Tuning a minibinder against a SnoaL-like domain

A tryptophan, the only one at the site, lies on a strand of the target, a SnoaL-like domain protein from Pseudomonadota. The site also takes in a helix bearing two phenylalanines, an aspartate and a serine, along with loops rich in glycine and alanine. All structures and binding effects described here are computed predictions, not experimental findings.

Target sequence: MKTLLVGALALFVTTLASCTPPSETSGDTIIAARNAAFAQAFAAGDGTAVAAMYADGAIVMPDGASPVQGREAIMQFWQGFIDSGAARLELMTDETISAGSTTISERGRFRIFDAAGASIAEGKYVVVWTLEGGEWMLRWDIWNANAGPAPAG

Starting binder, 67 residues: RELVEEAIEVFRERNGRDLELVDIERLSDDDDEYRAEYEVTLRRGDDRRRFHYRQMVNFGYMTPFKD

In silico complex, binder last:
Amino acid sequence: MKTLLVGALALFVTTLASCTPPSETSGDTIIAARNAAFAQAFAAGDGTAVAAMYADGAIVMPDGASPVQGREAIMQFWQGFIDSGAARLELMTDETISAGSTTISERGRFRIFDAAGASIAEGKYVVVWTLEGGEWMLRWDIWNANAGPAPAG
Amino acid sequence: RELVEEAIEVFRERNGRDLELVDIERLSDDDDEYRAEYEVTLRRGDDRRRFHYRQMVNFGYMTPFKD
Repeated sequence: MKTLLVGALALFVTTLASCTPPSETSGDTIIAARNAAFAQAFAAGDGTAVAAMYADGAIVMPDGASPVQGREAIMQFWQGFIDSGAARLELMTDETISAGSTTISERGRFRIFDAAGASIAEGKYVVVWTLEGGEWMLRWDIWNANAGPAPAG
Repeated sequence: RELVEEAIEVFRERNGRDLELVDIERLSDDDDEYRAEYEVTLRRGDDRRRFHYRQMVNFGYMTPFKD
């Protein structure tokens, strides 16, 4: 009956596989989930929900404009963006850099589409995420657009 | 000027077509094709509201004008 214990002891060899890394909540995975939530709030046209993803005292530094400070101003900024025809946002993370356990810097690219699905803007960003009250929040957000298409010849 | 007028129309569609355009005043240099800025005044009845329009190449957006 205990010849099978040699096979069961071979399972001790397979317990070496239990040294596999734990499931990760890496910076990339965290940021992907937060960017999905941001894009969903934006697509809902809900500037309040977008602003809720920013930390208290956060600063948005838009293309060609003065910094926008605080959640109320950030809500008005994004609502104005949405109300002017920005219907959908794509975010593409290129790199994340963690600083300790409570700060993640993210560099990425964005595209903005109108309600008809036409691409109306694209660009790049650097953002800083901070862990506040168990939630990852945007603290600093700087972005600018790439150049537009050339005029028709 | 064409993009600012398009943004105003979308803004009216989202916020109420009873908003009337009162004025568009250019704030940026006339030759700045990619970063045009305007002050846009809209009215609902007696309530006048001022917006700052900023153009970002092929897209522009309006936010409340800072007092």

The binder's first helix lay against target Asp83 and Ser84, while its third and fourth strands reached target Phe77, Phe81 and Trp143. This was the initial working design. Each mutant was made from the working design and compared with it, and substitutions always refer to the binder.

G60Q with T63L, both in the binder's fourth strand, was predicted to weaken binding greatly. Binder Gly60 had only grazed target Ser84, and binder Thr63 had rested on target Phe77. The mutant had no reliable placement, so its contacts could not explain the result.

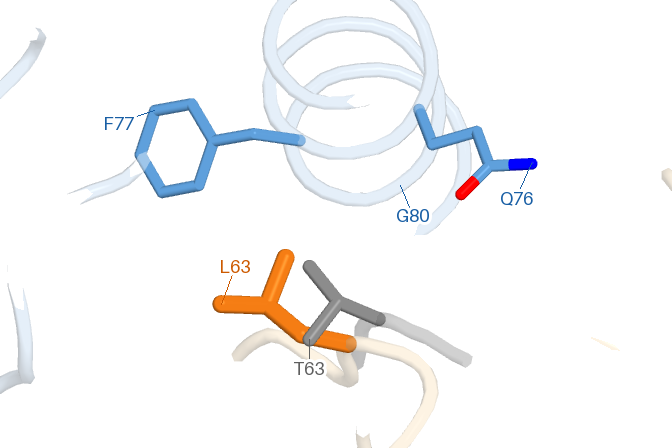
T63L near target Gln76, Phe77 and Gly80, with the old side chain gray, the new one orange and target residues blue. Only one of the repeated predictions is pictured each time, with dashes for its possible hydrogen bonds; a bond that most other predictions lack is treated as absent in the text.

V10R in the first helix, with Y61F in the fourth strand, left predicted binding about unchanged. The arginine skimmed target Ser84, where valine had packed, and the phenylalanine kept target Phe81 but lost Phe77. Binder Arg14 and Asn15 gained hydrogen bonds to the target backbone, perhaps offsetting lost salt bridges to target Asp63 and Asp83. The working design stayed.

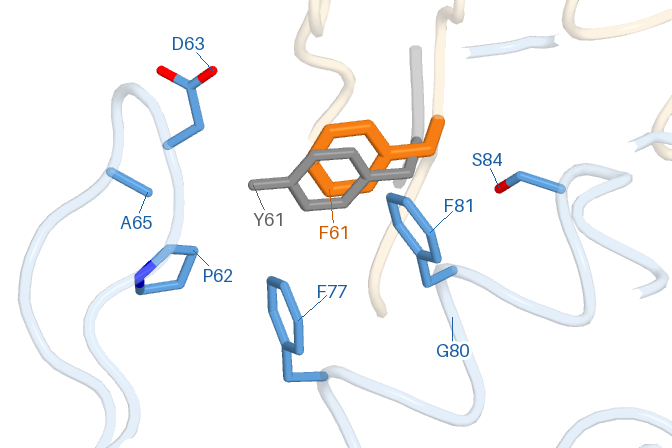
Y61F near target Phe77, Phe81 and Ser84.

The mutant carrying M56D and P64V came out far behind in the prediction, with no dependable pose. In the third strand, binder Met56 had lain against target Asp63, Trp143 and Ala145, and in the fourth, Pro64 had met target Gln76. A carboxylate may suit that greasy, partly acidic patch poorly, though neither substitution was tested alone.

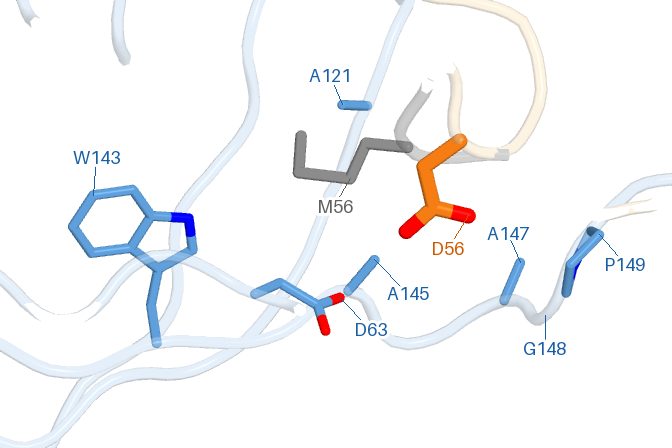
M56D near target Asp63, Trp143 and Ala145.

N15R, in the first helix, was predicted to bind much more tightly. The asparagine had hydrogen-bonded to target Asp83, whereas the arginine packed against it and formed a salt bridge. A long, positive side chain plausibly complemented the carboxylate better. Binder Met56 also reached target Phe81, and this mutant became the working design.

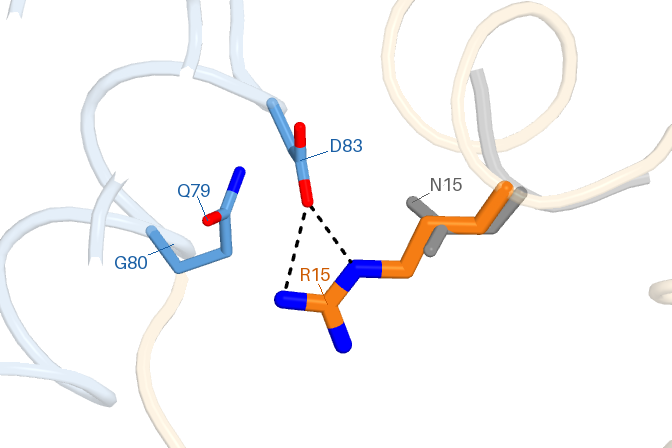
N15R near target Gln79, Gly80 and Asp83.

Pairing E33Y in a loop with F59Y in the fourth strand was predicted to impair binding severely. Binder position 33 lost its faint touch on target Ala150. Binder Phe59 had nestled among target Phe81, Ser84, Gly85, Ala86 and Ile120, but tyrosine let go of Ser84 through Ala86, and binder Met56 left target Trp143. The added hydroxyl may have shifted the ring.

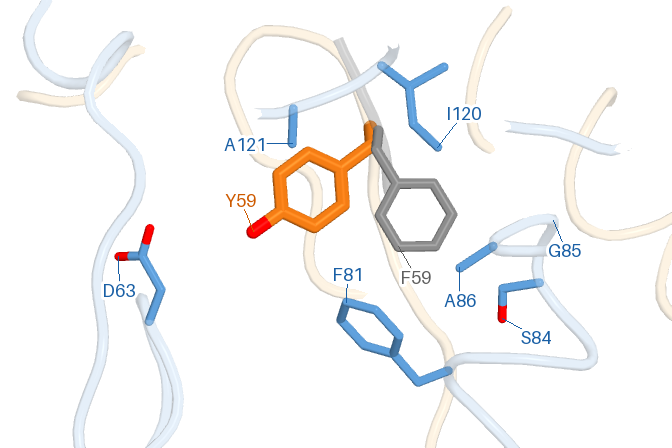
F59Y near target Phe81, Ser84, Gly85, Ala86 and Ile120.

Two loop substitutions, Y34R and N58P, put the next mutant far behind in the prediction. Binder position 34 moved from target Pro149 to Ala150, and the proline packed on target Ile120, which asparagine had hardly reached. The salt bridge from binder Arg35 to target Asp63 disappeared. Proline restricts the backbone and lacks an amide hydrogen, either of which might have mattered.

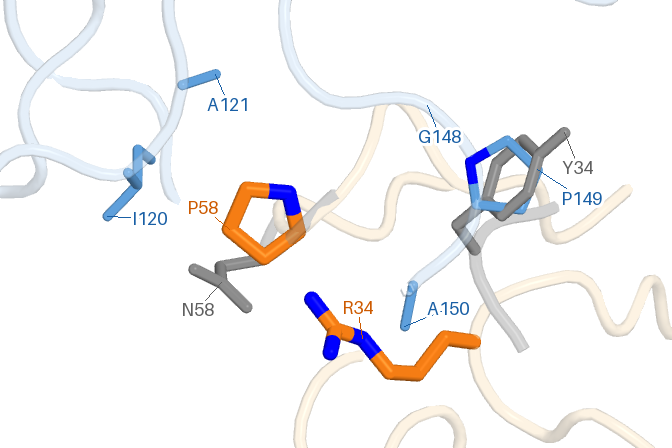
Y34R and N58P near target Ile120, Pro149 and Ala150.

With R54L in the third strand and Y61D in the fourth, the binder was predicted to bind far more weakly and could not be placed with confidence. Binder Arg54 had leaned on target Ala65, and binder Tyr61 on target Phe77 and Phe81. Putting a charge against those rings was a plausible cost.

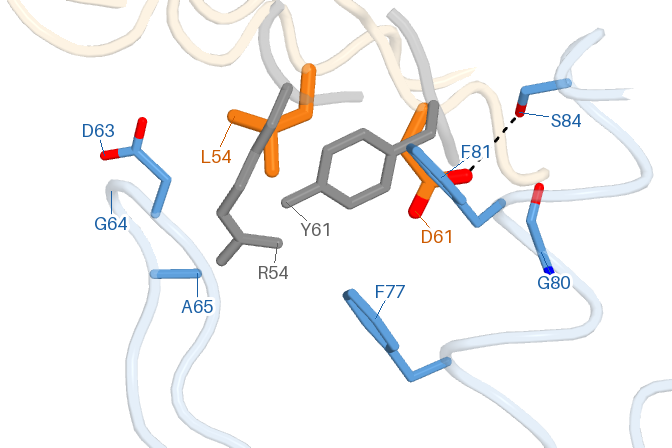
Y61D and R54L near target Ala65, Phe77 and Phe81.

F11G, in the first helix, was predicted to weaken binding sharply. The phenylalanine had packed on target Asp83 and shared a backbone hydrogen bond with it, while glycine only brushed Asp83 and Ser84. Binder Arg14 also lost its salt bridge to target Asp83. Removing the ring and adding flexibility probably loosened the helix's hold.

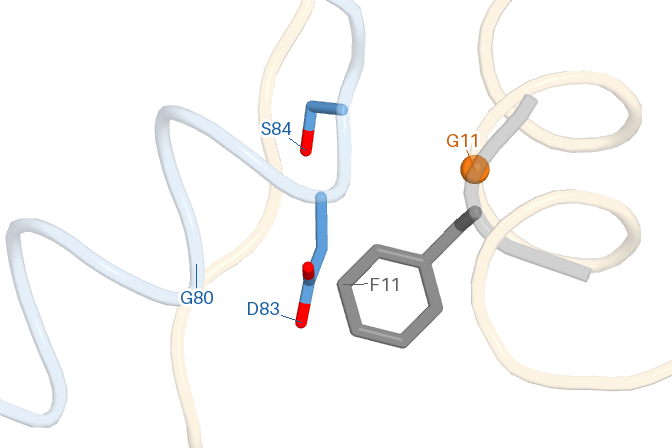
F11G near target Gly80, Asp83 and Ser84.

V10N in the first helix, with M62L in the fourth strand, was predicted to improve binding. Valine had simply packed on target Ser84, whereas asparagine also hydrogen-bonded to its backbone and reached target Gly85. Leucine preserved the bond from the binder's backbone to target Ser84, and binder Arg14 gained one to the backbone of target Gly45. The new amide offered the more visible explanation, but both substitutions entered the working design together.

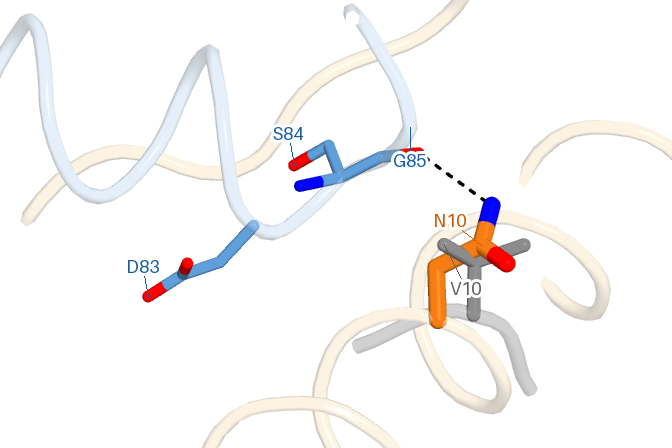
V10N near target Asp83, Ser84 and Gly85.

The prediction placed F11H with Y61M far behind, without a trustworthy pose. Binder Phe11 had covered target Gly80, Asp83 and Ser84, and binder Tyr61 had met target Phe77 and Phe81. A more polar ring at one position and no ring at the other may each have weakened the packing.

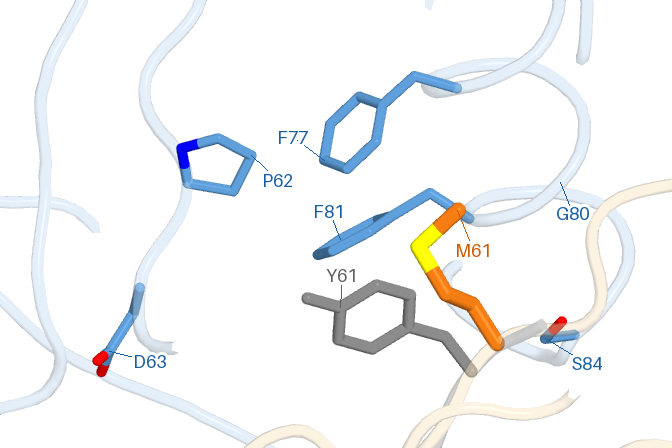
Y61M near target Phe77, Gly80 and Phe81.

Combining R35E, in a loop, with G60S was predicted to impair binding heavily, and no credible complex emerged. Binder Arg35 had formed a salt bridge with target Asp63, which glutamate would be expected to repel. Serine also added a side chain at binder position 60, beside target Ser84, so the cause remained uncertain.

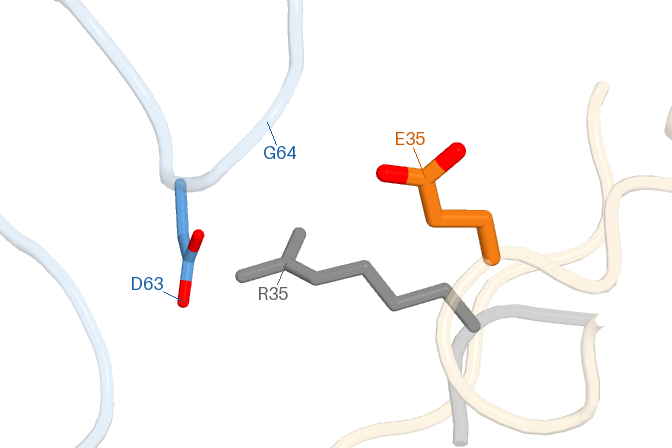
R35E near target Asp63 and Gly64, with the mutant laid onto the earlier design's pose.

A mutant with R14D in the first helix and F59R was predicted to bind much more weakly. Its position on the target was unresolved. Binder Arg14 had linked target Asp83 and the Gly45 backbone, so aspartate set like charges together. At binder position 59, arginine brought charge to the largely nonpolar patch around target Phe81 and Ile120.

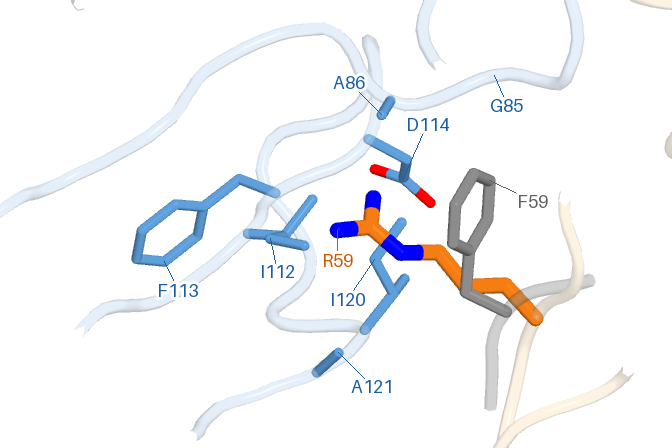
F59R near target Gly85, Ala86 and Ile120, with the mutant laid onto the earlier design's pose.

On its own, R15M came out far behind in the prediction. Methionine scarcely reached target Asp83, where arginine had packed and made a salt bridge, and binder Arg14 and Arg35 lost their links to target Gly45 and Asp63, respectively. Since both asparagine and the long but neutral methionine trailed arginine here, positive charge appeared to matter.

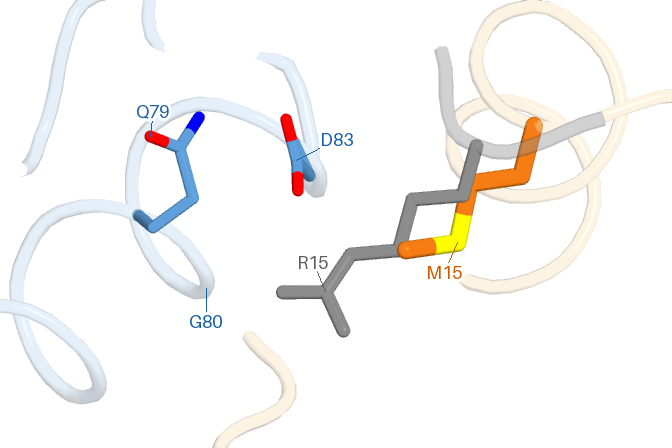
R15M near target Gln79, Gly80 and Asp83.

F59Y together with Y61F was predicted to weaken binding substantially. Binder Phe61 retained target Phe77 and Phe81, but binder Tyr59 lost target Phe81 and Ala86, and the backbone hydrogen bond between binder Asn58 and target Ile120 vanished. Both mutants containing F59Y had fallen far behind, which cast suspicion on the hydroxyl without isolating it.

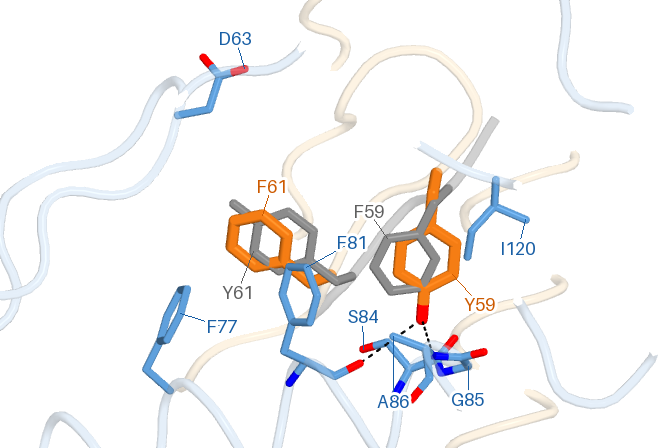
F59Y and Y61F near target Phe77, Phe81, Ala86 and Ile120.

M56I plus G60N was predicted to bind far more weakly and gave no convincing pose. Binder Met56 had stretched across target Phe81, Trp143 and Ala145, which a shorter, branched isoleucine might not manage. Alternatively, binder position 60, beside target Ser84, may have needed glycine's small size or backbone freedom.

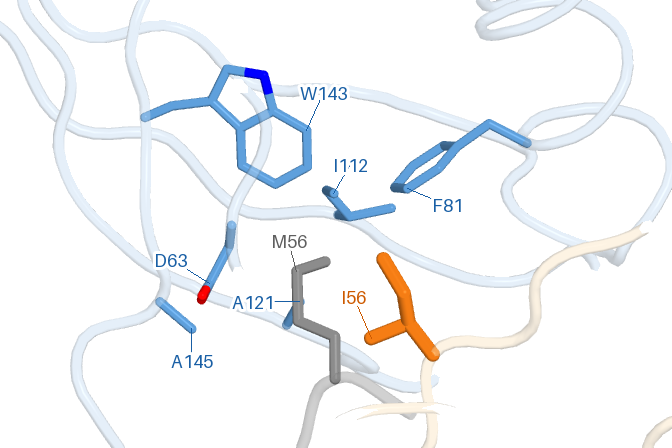
M56I near target Phe81, Trp143 and Ala145.

In the first helix, F11N with R14S was predicted to impair binding greatly, leaving the pose uncertain. Binder Phe11 and Arg14 had both pressed on target Asp83. Their small polar replacements offered neither the ring's broad surface nor the charge for a salt bridge.

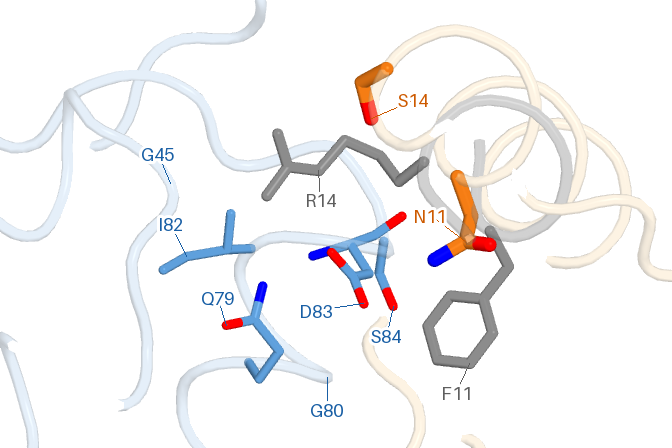
F11N and R14S near target Gly45, Asp83 and Ser84.

N10R with R35E finished far behind in the prediction. Binder Arg10 kept the hydrogen bond to the backbone of target Ser84 but lost the packing on Ser84 and Gly85. Binder Glu35 made no lasting contact, and the salt bridges to target Asp63 and Asp83 from positions 35 and 14 were gone. Because V10R had appeared in a mutant with little predicted change, the charge reversal was the likelier cause.

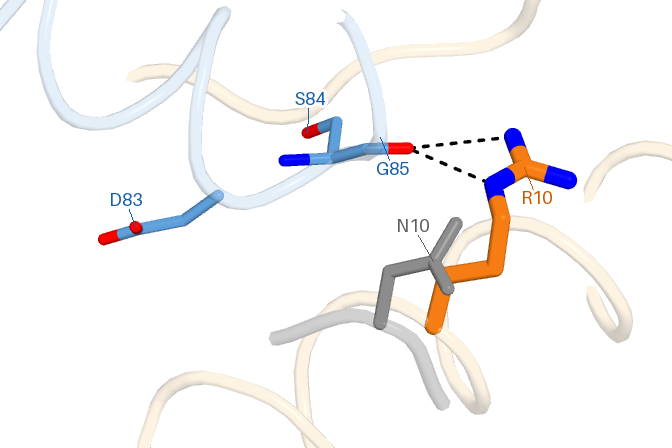
N10R near target Asp83, Ser84 and Gly85.

For N10L with P64A, binding was predicted to be much weaker. Leucine still packed on target Ser84 but could not make asparagine's side-chain hydrogen bond, and it lost target Gly85. In the fourth strand, alanine fell away from target Gln76, which proline had touched. Either loss could have contributed.

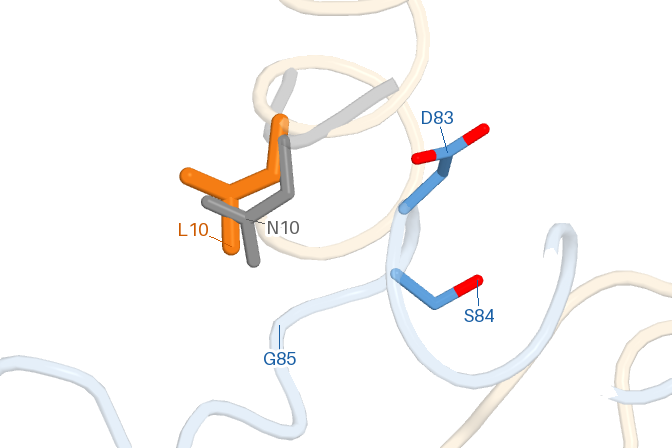
N10L near target Asp83, Ser84 and Gly85.

Y34R and V57N, both in loops, were predicted to strengthen binding. Binder Tyr34 had by then no stable contact, whereas arginine lay on target Ala150 and Pro151. Valine had packed on target Ala121 and Gly148, while asparagine kept Ala121 and hydrogen-bonded to the backbones of target Glu122 and Asn146. Binder Met56 gained target Phe110 and Ala121, although binder Tyr61 lost target Phe77. Y34R had fallen behind when paired with N58P, suggesting that its partner mattered. Both substitutions were carried forward.

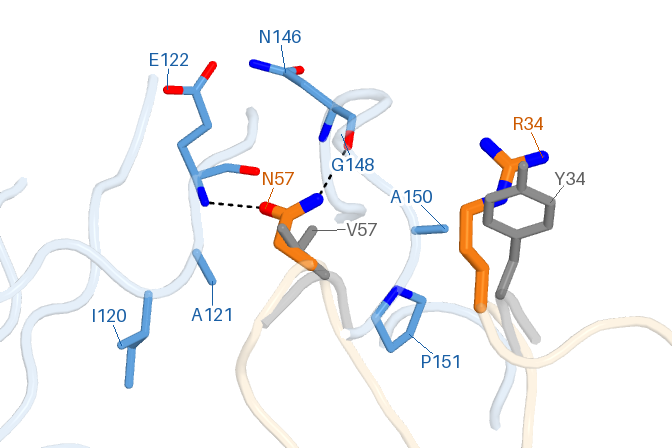
V57N and Y34R near target Glu122, Asn146, Ala150 and Pro151.

That mutant was the best overall. It carried V10N, N15R, Y34R, V57N and M62L, had a confidently modelled interface, and was predicted to bind much more tightly than the starting design.

Final sequence: RELVEEAIENFRERRGRDLELVDIERLSDDDDERRAEYEVTLRRGDDRRRFHYRQMNNFGYLTPFKD

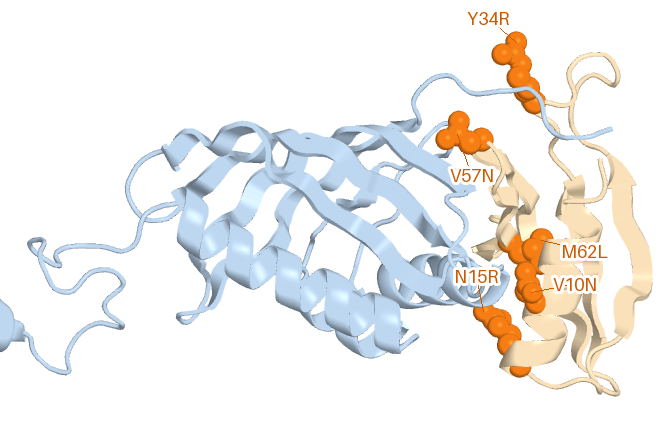
The whole final complex, with the target pale blue, the binder pale orange and side chains that differ from the start as orange spheres.

The predictions favored positive charge and close packing around target Asp83. Single substitutions gave the firmest evidence, supporting arginine at binder position 15 and phenylalanine at 11, with binder Arg14 supplying a further salt bridge. Paired substitutions suggested hydrophobic side chains for the target's nonpolar surface: methionine at binder position 56 against target Trp143, phenylalanine at 59 between target Phe81 and Ile120, and an aromatic ring at 61. Where the target exposed its backbone, the favored designs offered asparagine, at binder positions 10 and 57.

The predictions argued against removing the charge at binder position 15 or the ring at 11. More tentatively, they disfavored acidic residues facing target Asp63 or Asp83, charges in the hydrophobic patch, tyrosine at binder position 59, proline at 58 and any replacement tried for binder Gly60.